Biochemist: The target is the RQC P-site tRNA stabilizing factor from Bacillota.

Target sequence: MRIDKFLKVSRLVKRRPIAKEMADQGRIKVNGRVVKSSYDVKVGDVIEVGYGKRQIKAKVRNIRETTKKSEASELYELID

Starting antibody Fv, with heavy (HC) and light (LC) chains each numbered sequentially: VH: EVQLVQSGAEVKKPGSSVKVSCKASGGTPSFYIYSWVRQAPGQGLEWMGGILRIDDEPNYAQKFQGRVTITADESTSTAYMELSSLRSEDTAVYYCAREDIPFPDFDEESWGQGTLVTVSS VL: NFMLTQPHSVSESPGKTVTISCTRSSGNKIGNSVYWYQQRPGSAPTTVIYRNDKRSSGVPDRFSGSIDSSSNSASLTISGLKTEDEADYYCQSGDYRTNTDVFGGGTKLTVL

In silico complex, binder last:
């Protein structure tokens, strides 16, 4: 799954165009490396994403297509 | 450096609305976030809501949900906060702030001078 | 919803060091999105620390921010205290799930 879609589906980023723009600006890292919006997300990946007050670090737990807000948090684990 | 200039002080009656403007000058960020923060006399800072440039979809504190509307106009570099159904407890100084997020990870936040809104009968 | 708890007031002598705590009450851990603000009487707030530990432009290096994950708290530390540091200090943190922010209750710093 593309990281821009994963970020939207997991609700770590509100909208997919925001995730694409953040990636284009080099603001998304996976396993410590800057990635493009097309990066193929894997279970166990550590994603760093955010801007300003919305900075987060999350470990990917599951990759699936979901539309429910209540299920979005099952896709990742927040880490420090 | 970014400068934020807010509209002038207002006196309002209960039940009315107020719309405060916040005009930005300077800065050419890839992203920016406007935030609206109020401070009642003798009280602390209270976050009301914010809006991201790209999204145009605002986020509001639960307390203000349904009474506050936050918008931004890119063509004029101006953000707006409108608070409806005013009460005496809405008497406060209203601040805008803008966080400019240029590439790479270098953030800068500027504050407006504040706008006193007095709600009295 | 969560709360950020700060001491109501702190005081210390010029030249000494003070630490102002900011503790998140519940929910997710205090992350990398903590901001610190200084407000002098009659003035607008200014941002002194962003993203936990980064100083805003023009802020002296005697101001520092830190996170303690074990106590779910952030701290603002001011070393070499000066009388001009006398102000109210607020922490702020976000909730990434709701895209909302919360301010702490504020701390009045007195420099005796």
């Amino acid at each position: 799954m593309r990281i821009d879609k994963f970020l939207k589906v997991s609700r770590l980023v509100k909208r997919r165009p925001i995730a694409k723009e953040m990636a284009d600006q080099g603001r998304i890292k996976v396993n410590g490396r800057v990635v493009k919006s097309s990066y193929d997300v894997k279970v166990g990946d550590v994603i760093e994403v955010g801007y300003g007050k919305r900075q987060i670090k999350a470990k990917v737990r599951n990759i699936r297509e979901t539309t429910k807000k209540s299920e979005a948090s099952e896709l990742y684990e927040l880490i420090d | 450096e970014v400068q934020l200039v807010q509209s002038g002080a207002e006196v309002k009656k209960p039940g009315s609305s107020v719309k405060v403007s916040c005009k930005a000058s300077g800065g050419t960020p890839s992203f920016y976030i406007y935030s609206w923060v109020r401070q009642a006399p003798g009280q602390g800072l209270e976050w009301m809501g914010g809006i991201l440039r790209i999204d145009d979809e605002p986020n509001y504190a639960q307390k203000f949900q349904g009474r506050v509307t936050i918008t931004a106009d890119e063509s004029t570099s101006t953000a707006y906060m409108e608070l409806s159904s005013l009460r005496s407890e809405d008497t406060a100084v209203y601040y805008c702030a803008r966080e400019d997020i240029p590439f790479p990870d270098f953030d800068e936040e500027s504050w407006g001078q504040g706008t006193l809104v007095t709600v009295s009968s | 919803n969560f709360m950020l708890t700060q001491p109501h007031s702190v005081s210390e002598s010029p030249g000494k060091t003070v630490t102002i705590s900011c503790t998140r009450s519940s929910g997710n851990k205090i992350g990398n999105s903590v901001y610190w603000y200084q407000q002098r009487p009659g003035s607008a707030p200014t941002t002194v620390i962003y993203r936990n530990d980064k100083r805003s432009s023009g802020v002296p290096d005697r101001f520092s921010g830190s996170i303690d994950s074990s106590s779910n708290s952030a701290s603002l530390t001011i070393s070499g205290l000066k009388t001009e540091d006398e102000a109210d200090y607020y922490c702020q943190s976000g909730d990434y799930r709701t895209n909302t922010d919360v301010f702490g209750g504020g701390t009045k710093l007195t420099v005796l």

Structural biologist: Every structure and binding outcome here is a prediction, and none is measured.

Biochemist: LC N99, in CDR-L3, lies against target R54 and hydrogen-bonds to it through backbone and side chain. Would you expect N99Q to destabilise the complex?

Structural biologist: No, the complex is likely stabilised, and this variant becomes the parent. The longer glutamine only grazes target R54 and I56. HC D55 moves from target R15 and I18 to K14, and HC I54 leaves target E21. These contacts don't explain the gain.

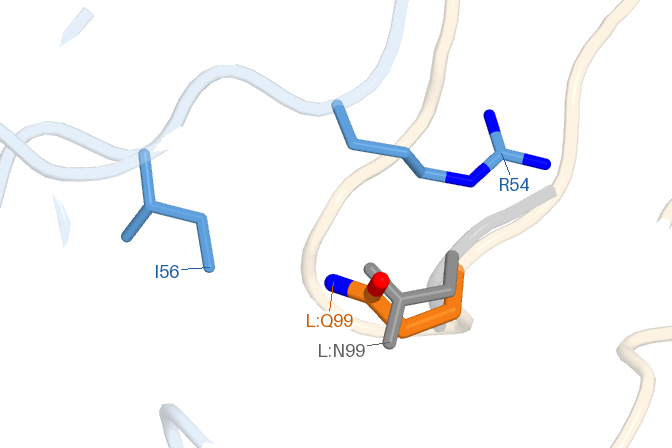
LC N99Q near target R54 and I56, with the old binder overlaid on the new pose, the old side chain gray, the new one orange and target residues blue. These views use one predicted model apiece and draw its polar contacts as dashes; the text counts only contacts that most of the models share.

Biochemist: LC Y35 rests on target K53 and hydrogen-bonds to its backbone, while LC D101 forms a salt bridge with target R54. How do Y35E and D101K together change affinity?

Structural biologist: They probably lower it greatly, so the parent stays. No reliable pose emerges. A lysine facing target R54 could turn attraction into repulsion, and glutamate lacks the ring that supports target K53, but neither edit can be blamed alone.

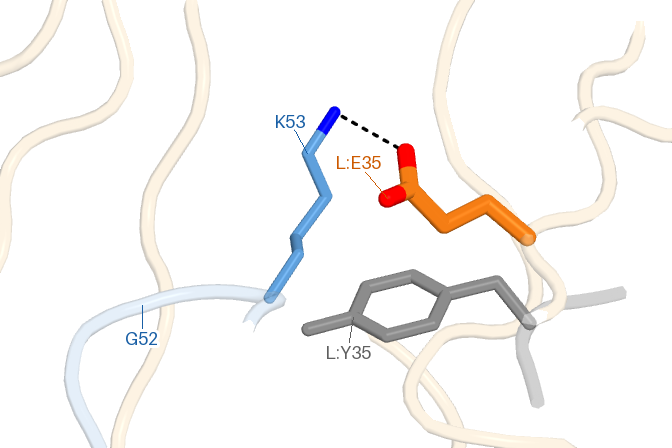
LC Y35E beside target G52 and K53.

Biochemist: HC I33 touches target Y51. LC Y96 contacts target I56 and L78 and hydrogen-bonds to D80. Is HC I33W with LC Y96M a gain or a loss for binding?

Structural biologist: Seemingly neither; the prediction is a wash, and neither edit is kept. Tryptophan still meets target Y51, while methionine settles among target M22, G50, Y51, R54 and I56. Both sites may tolerate other hydrophobic shapes, or the effects may cancel.

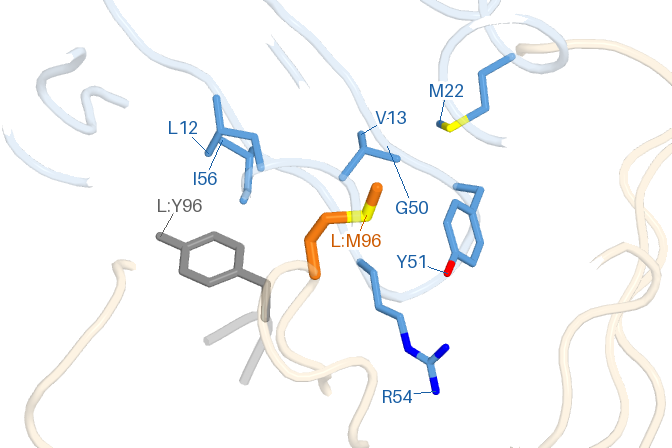
LC Y96M, old binder overlaid on the new pose, among target residues including M22, Y51, R54 and I56.

Biochemist: HC L52 sits against target Y51, and LC Y35 holds target K53. With HC L52H and LC Y35T, would the binder hold on more firmly?

Structural biologist: No, less firmly in the prediction, so both are dropped. Histidine adds a hydrogen bond to target Y51. Threonine still touches target K53 but loses the bond to its backbone, and LC S33 stops leaning on that lysine. A looser fit around it may be the cost, though the histidine could also contribute.

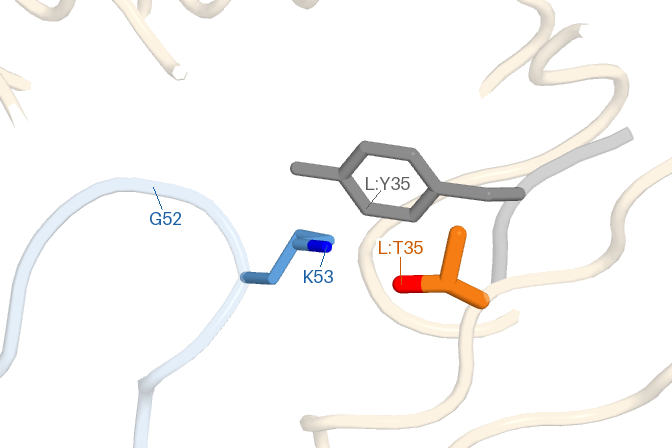
LC Y35T with target G52 and K53.

Biochemist: HC E109, in CDR-H3, forms a salt bridge with target K53. Does the binder attach better after E109W?

Structural biologist: No, it is predicted to attach far less well, and the parent stands. The binder can't be placed with confidence. Presumably a bulky, neutral ring deprives target K53 of a countercharge and may crowd it too.

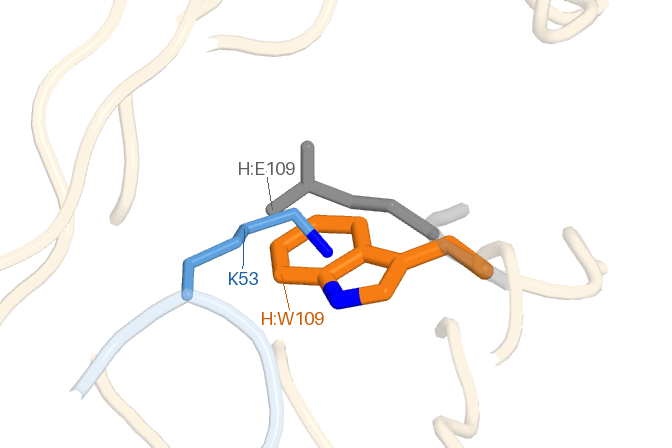
HC E109W next to target K53.

Biochemist: LC R97 leans on target L78. Would you expect R97S to destabilise the complex?

Structural biologist: No, stability likely stays the same, and the parent is unchanged. Serine makes no lasting contact with the target, which suggests that arginine's contact with the leucine is worth little.

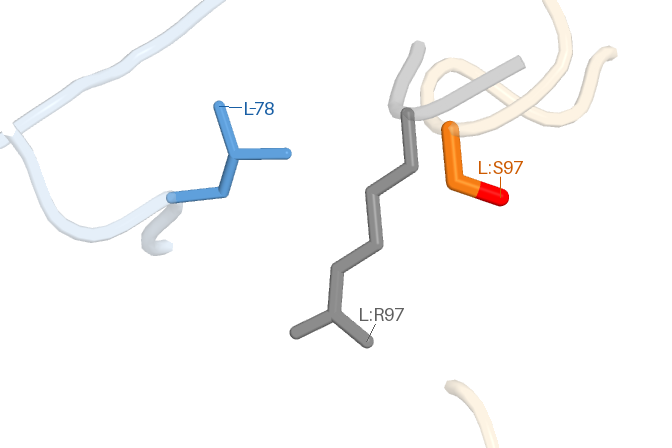
LC R97S near target L78.

Biochemist: HC F31, in CDR-H1, nestles among target M22, Q25, R27 and Y51. How does F31V change affinity?

Structural biologist: It probably lowers it, so phenylalanine stays. Valine reaches only target Y51, and the binder shifts, losing CDR-H2 contacts. Target R27 gains a salt bridge with HC D107 but also comes close to the similarly charged LC R51. The broad ring seems to steady the whole pose.

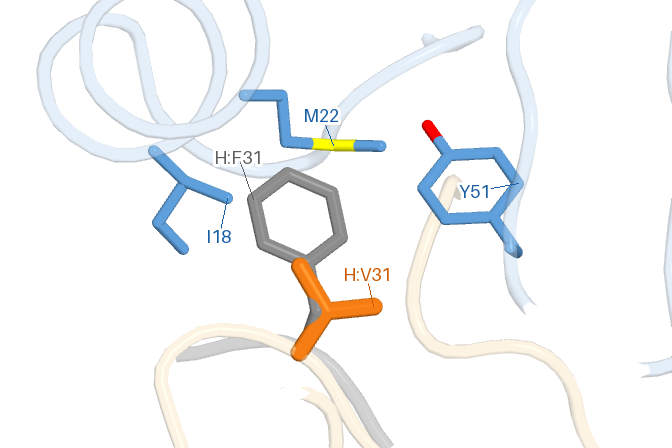
HC F31V, old binder overlaid on the new pose, with target I18, M22 and Y51.

Biochemist: HC P104 lies against target G26 and R27, and LC Q92 against target K53. Is HC P104Y with LC Q92E a gain or a loss?

Structural biologist: A predicted loss, and neither is kept. Tyrosine contacts target R27 and K29, leaving G26, and glutamate adds a salt bridge to target K53. HC D55 and E57 no longer rest on target K14, though CDR-H2 gains contacts nearby. Perhaps target K53 needs no further acid, or the loop needs proline's rigidity; the variant can't separate these.

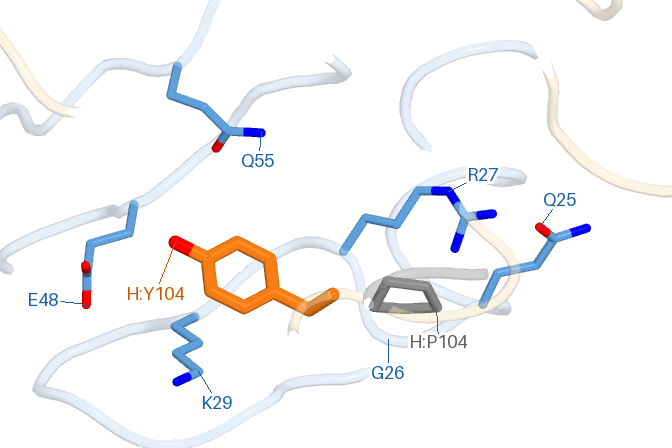
HC P104Y among target residues including G26, R27 and K29.

Biochemist: LC S33, in CDR-L1, touches target K53 and hydrogen-bonds to the backbone of target G52. With S33N, would the binder hold on more firmly?

Structural biologist: Yes, more firmly as modelled, and this becomes the parent. Asparagine bonds to the backbone of target K53 instead, while still lying against it. LC Q99 gains a hydrogen bond to target Y51, and HC I54 and D55 meet target E21 and I18, although HC P102 loses its backbone bond to target R27. The longer amide may let the loops seat better.

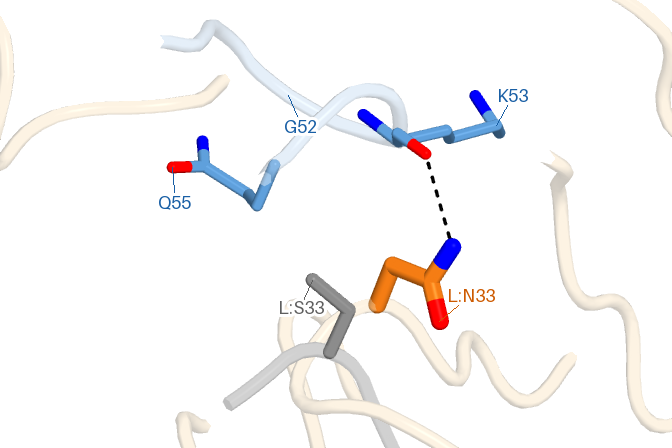
LC S33N beside target G52, K53 and Q55.

Biochemist: LC Y96 now hydrogen-bonds to the backbone of target L12 and contacts target L12, V49, R54, Q55 and I56. LC R97 hydrogen-bonds to target Y76. Does the binder attach better after Y96F and R97L?

Structural biologist: Yes, it is predicted to attach better, and both edits join the parent. Those hydrogen bonds go, but phenylalanine keeps the ring's neighbours and adds target G50, while leucine meets target I56. This largely hydrophobic patch plausibly prefers nonpolar partners, which cost less to strip of water. The credit belongs to the pair.

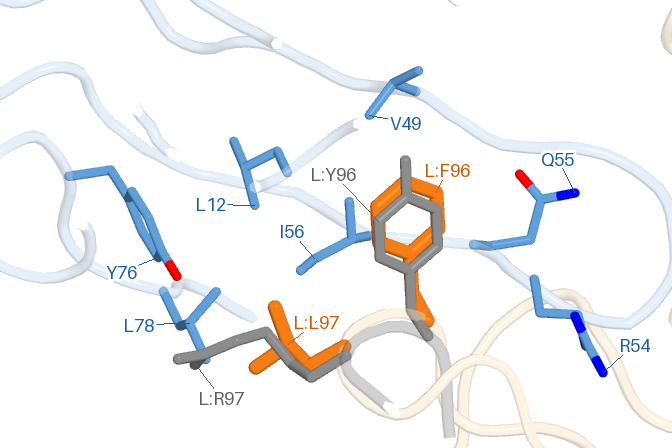
LC Y96F and R97L among target residues including L12, V49, I56 and Y76.

Biochemist: HC P102 only brushes target R27, as LC T100 does target R54. Would you expect HC P102Y with LC T100Y to destabilise the complex?

Structural biologist: No, stability likely stays the same, and neither is carried forward. HC Y102 gains a backbone hydrogen bond to target R27 as HC I101 loses its own, and LC Y100 still hardly reaches target R54. The larger rings appear to reshuffle contacts without finding a pocket.

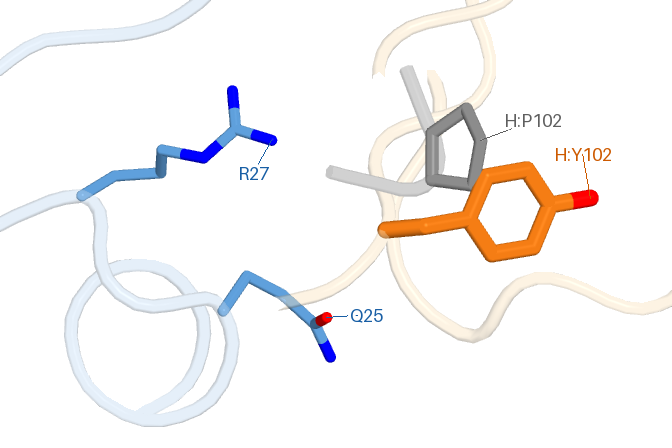
HC P102Y near target Q25 and R27.

Biochemist: HC E57 rests on target K14 and makes a backbone hydrogen bond to it. LC Q99 now lies along target R54 and hydrogen-bonds to it and to target Y51. How do HC E57I and LC Q99N change affinity?

Structural biologist: They probably lower it sharply, so the parent stays. Isoleucine merely skims target K14 and R15, and asparagine keeps its bonds to target R54 but not Y51. The salt bridges from HC R53 to target E21 and HC D55 to target K14 vanish, as does HC I54's backbone bond to target R15. A disrupted CDR-H2 and the shorter amide could both matter.

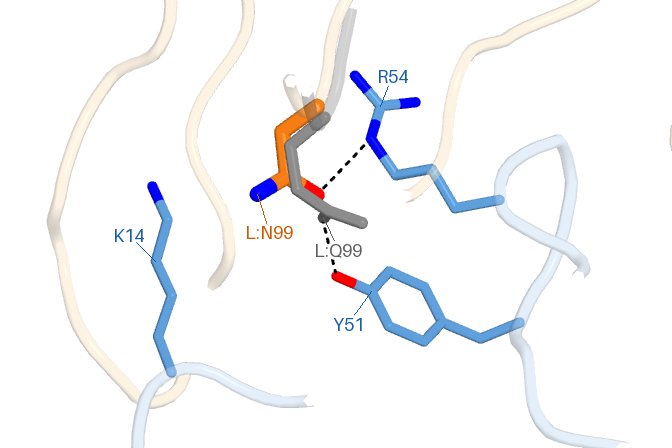
LC Q99N with target K14, Y51 and R54.

Biochemist: With LC Q99 bonded to target Y51 and R54, is Q99I alone a gain or a loss?

Structural biologist: Seemingly a loss, as computed, so glutamine remains. Isoleucine touches target R54 without any of those hydrogen bonds, and LC K29 leaves target D80. In this parent, the position appears to need a polar tip with enough reach.

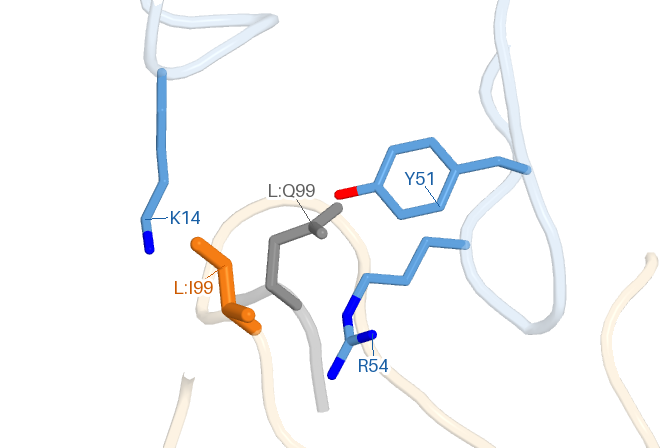
LC Q99I beside target K14, Y51 and R54.

Biochemist: HC S30 hydrogen-bonds to target Q25. With S30N, would the binder hold on more firmly?

Structural biologist: No, it is expected to hold about as firmly, and serine stays. Asparagine makes a backbone hydrogen bond to target Q25, and HC N59 gains a bond to target K14. Either small polar residue seems adequate here.

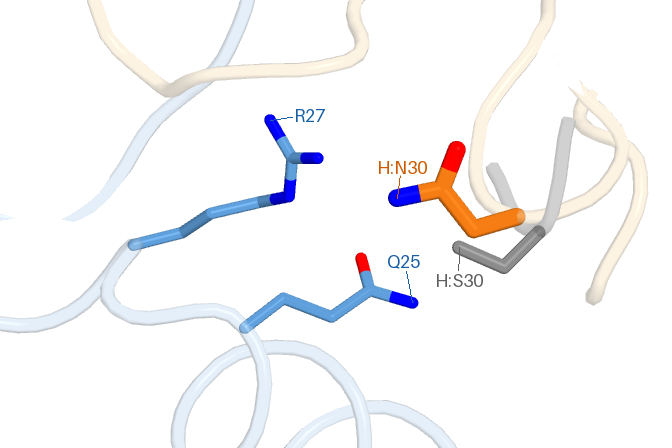
HC S30N near target Q25 and R27.

Biochemist: HC L52 now makes only glancing contact with target I18 and Y51. Does the binder attach better after L52F?

Structural biologist: No, it is predicted to attach less well, and leucine stays. Phenylalanine presses on target Y51, but HC I54 and E57 lose their backbone bonds to target R15 and K14, and LC F96 leaves target G50. A rigid ring may displace CDR-H2, which would also fit the earlier histidine variant.

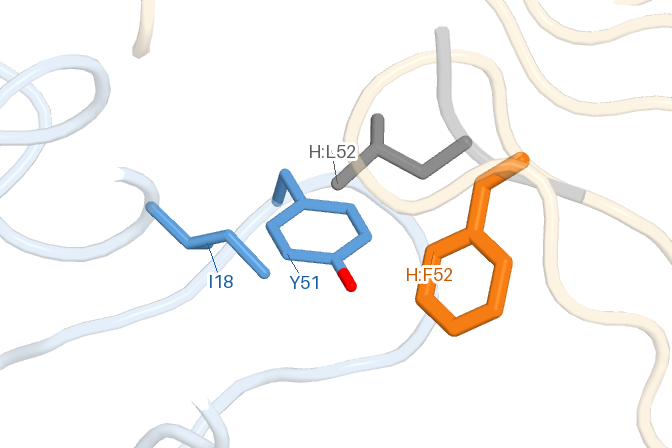
HC L52F with target I18 and Y51.

Biochemist: Which design comes out best overall?

Structural biologist: The one carrying LC S33N, Y96F, R97L and N99Q, with HC unchanged. It is predicted to bind far better than the start, with moderate confidence in its modelled interface.

Its sequence: VH: EVQLVQSGAEVKKPGSSVKVSCKASGGTPSFYIYSWVRQAPGQGLEWMGGILRIDDEPNYAQKFQGRVTITADESTSTAYMELSSLRSEDTAVYYCAREDIPFPDFDEESWGQGTLVTVSS VL: NFMLTQPHSVSESPGKTVTISCTRSSGNKIGNNVYWYQQRPGSAPTTVIYRNDKRSSGVPDRFSGSIDSSSNSASLTISGLKTEDEADYYCQSGDFLTQTDVFGGGTKLTVL

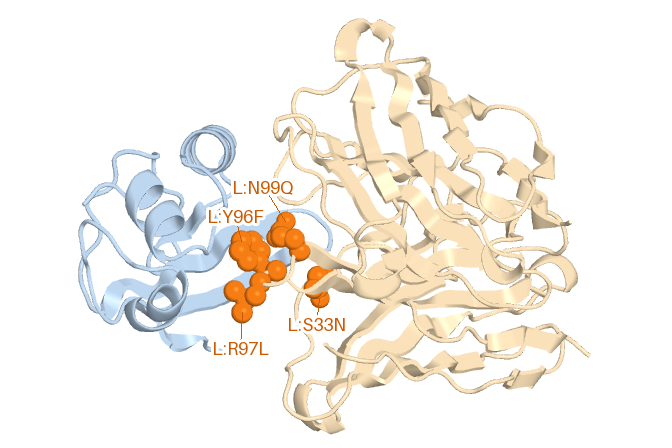
The final complex, with the target pale blue, the binder pale orange and side chains that differ from the start as orange spheres.

Biochemist: What does this target want from a binder?

Structural biologist: The predictions favor surrounding target K53 with the acids HC E99 and E109, the ring of LC Y35 and an amide at LC 33 that reaches the lysine's backbone. Target R54 is served by an acid at LC 101 and glutamine at LC 99, which also reaches target Y51.

They also favor nonpolar side chains at LC 96 and 97, taken together, against the patch around target L12, V49 and I56, and a broad ring at HC 31 against target Q25, R27 and Y51. In CDR-H2, the favored design pairs HC R53 with target E21, and HC D55 and E57 with target K14. HC 30, HC 102 and LC 100 show no net benefit in the variants tried.

The predictions argue against bulk replacing the acid at HC 109, a small residue at HC 31, a ring at HC 52 and a hydrophobe at LC 99. Paired edits caution less directly against replacing LC Y35, LC D101 or HC E57. An added hydrogen bond or salt bridge doesn't ensure better predicted binding, so each edit needs judging by what happens to the neighbouring loops as well.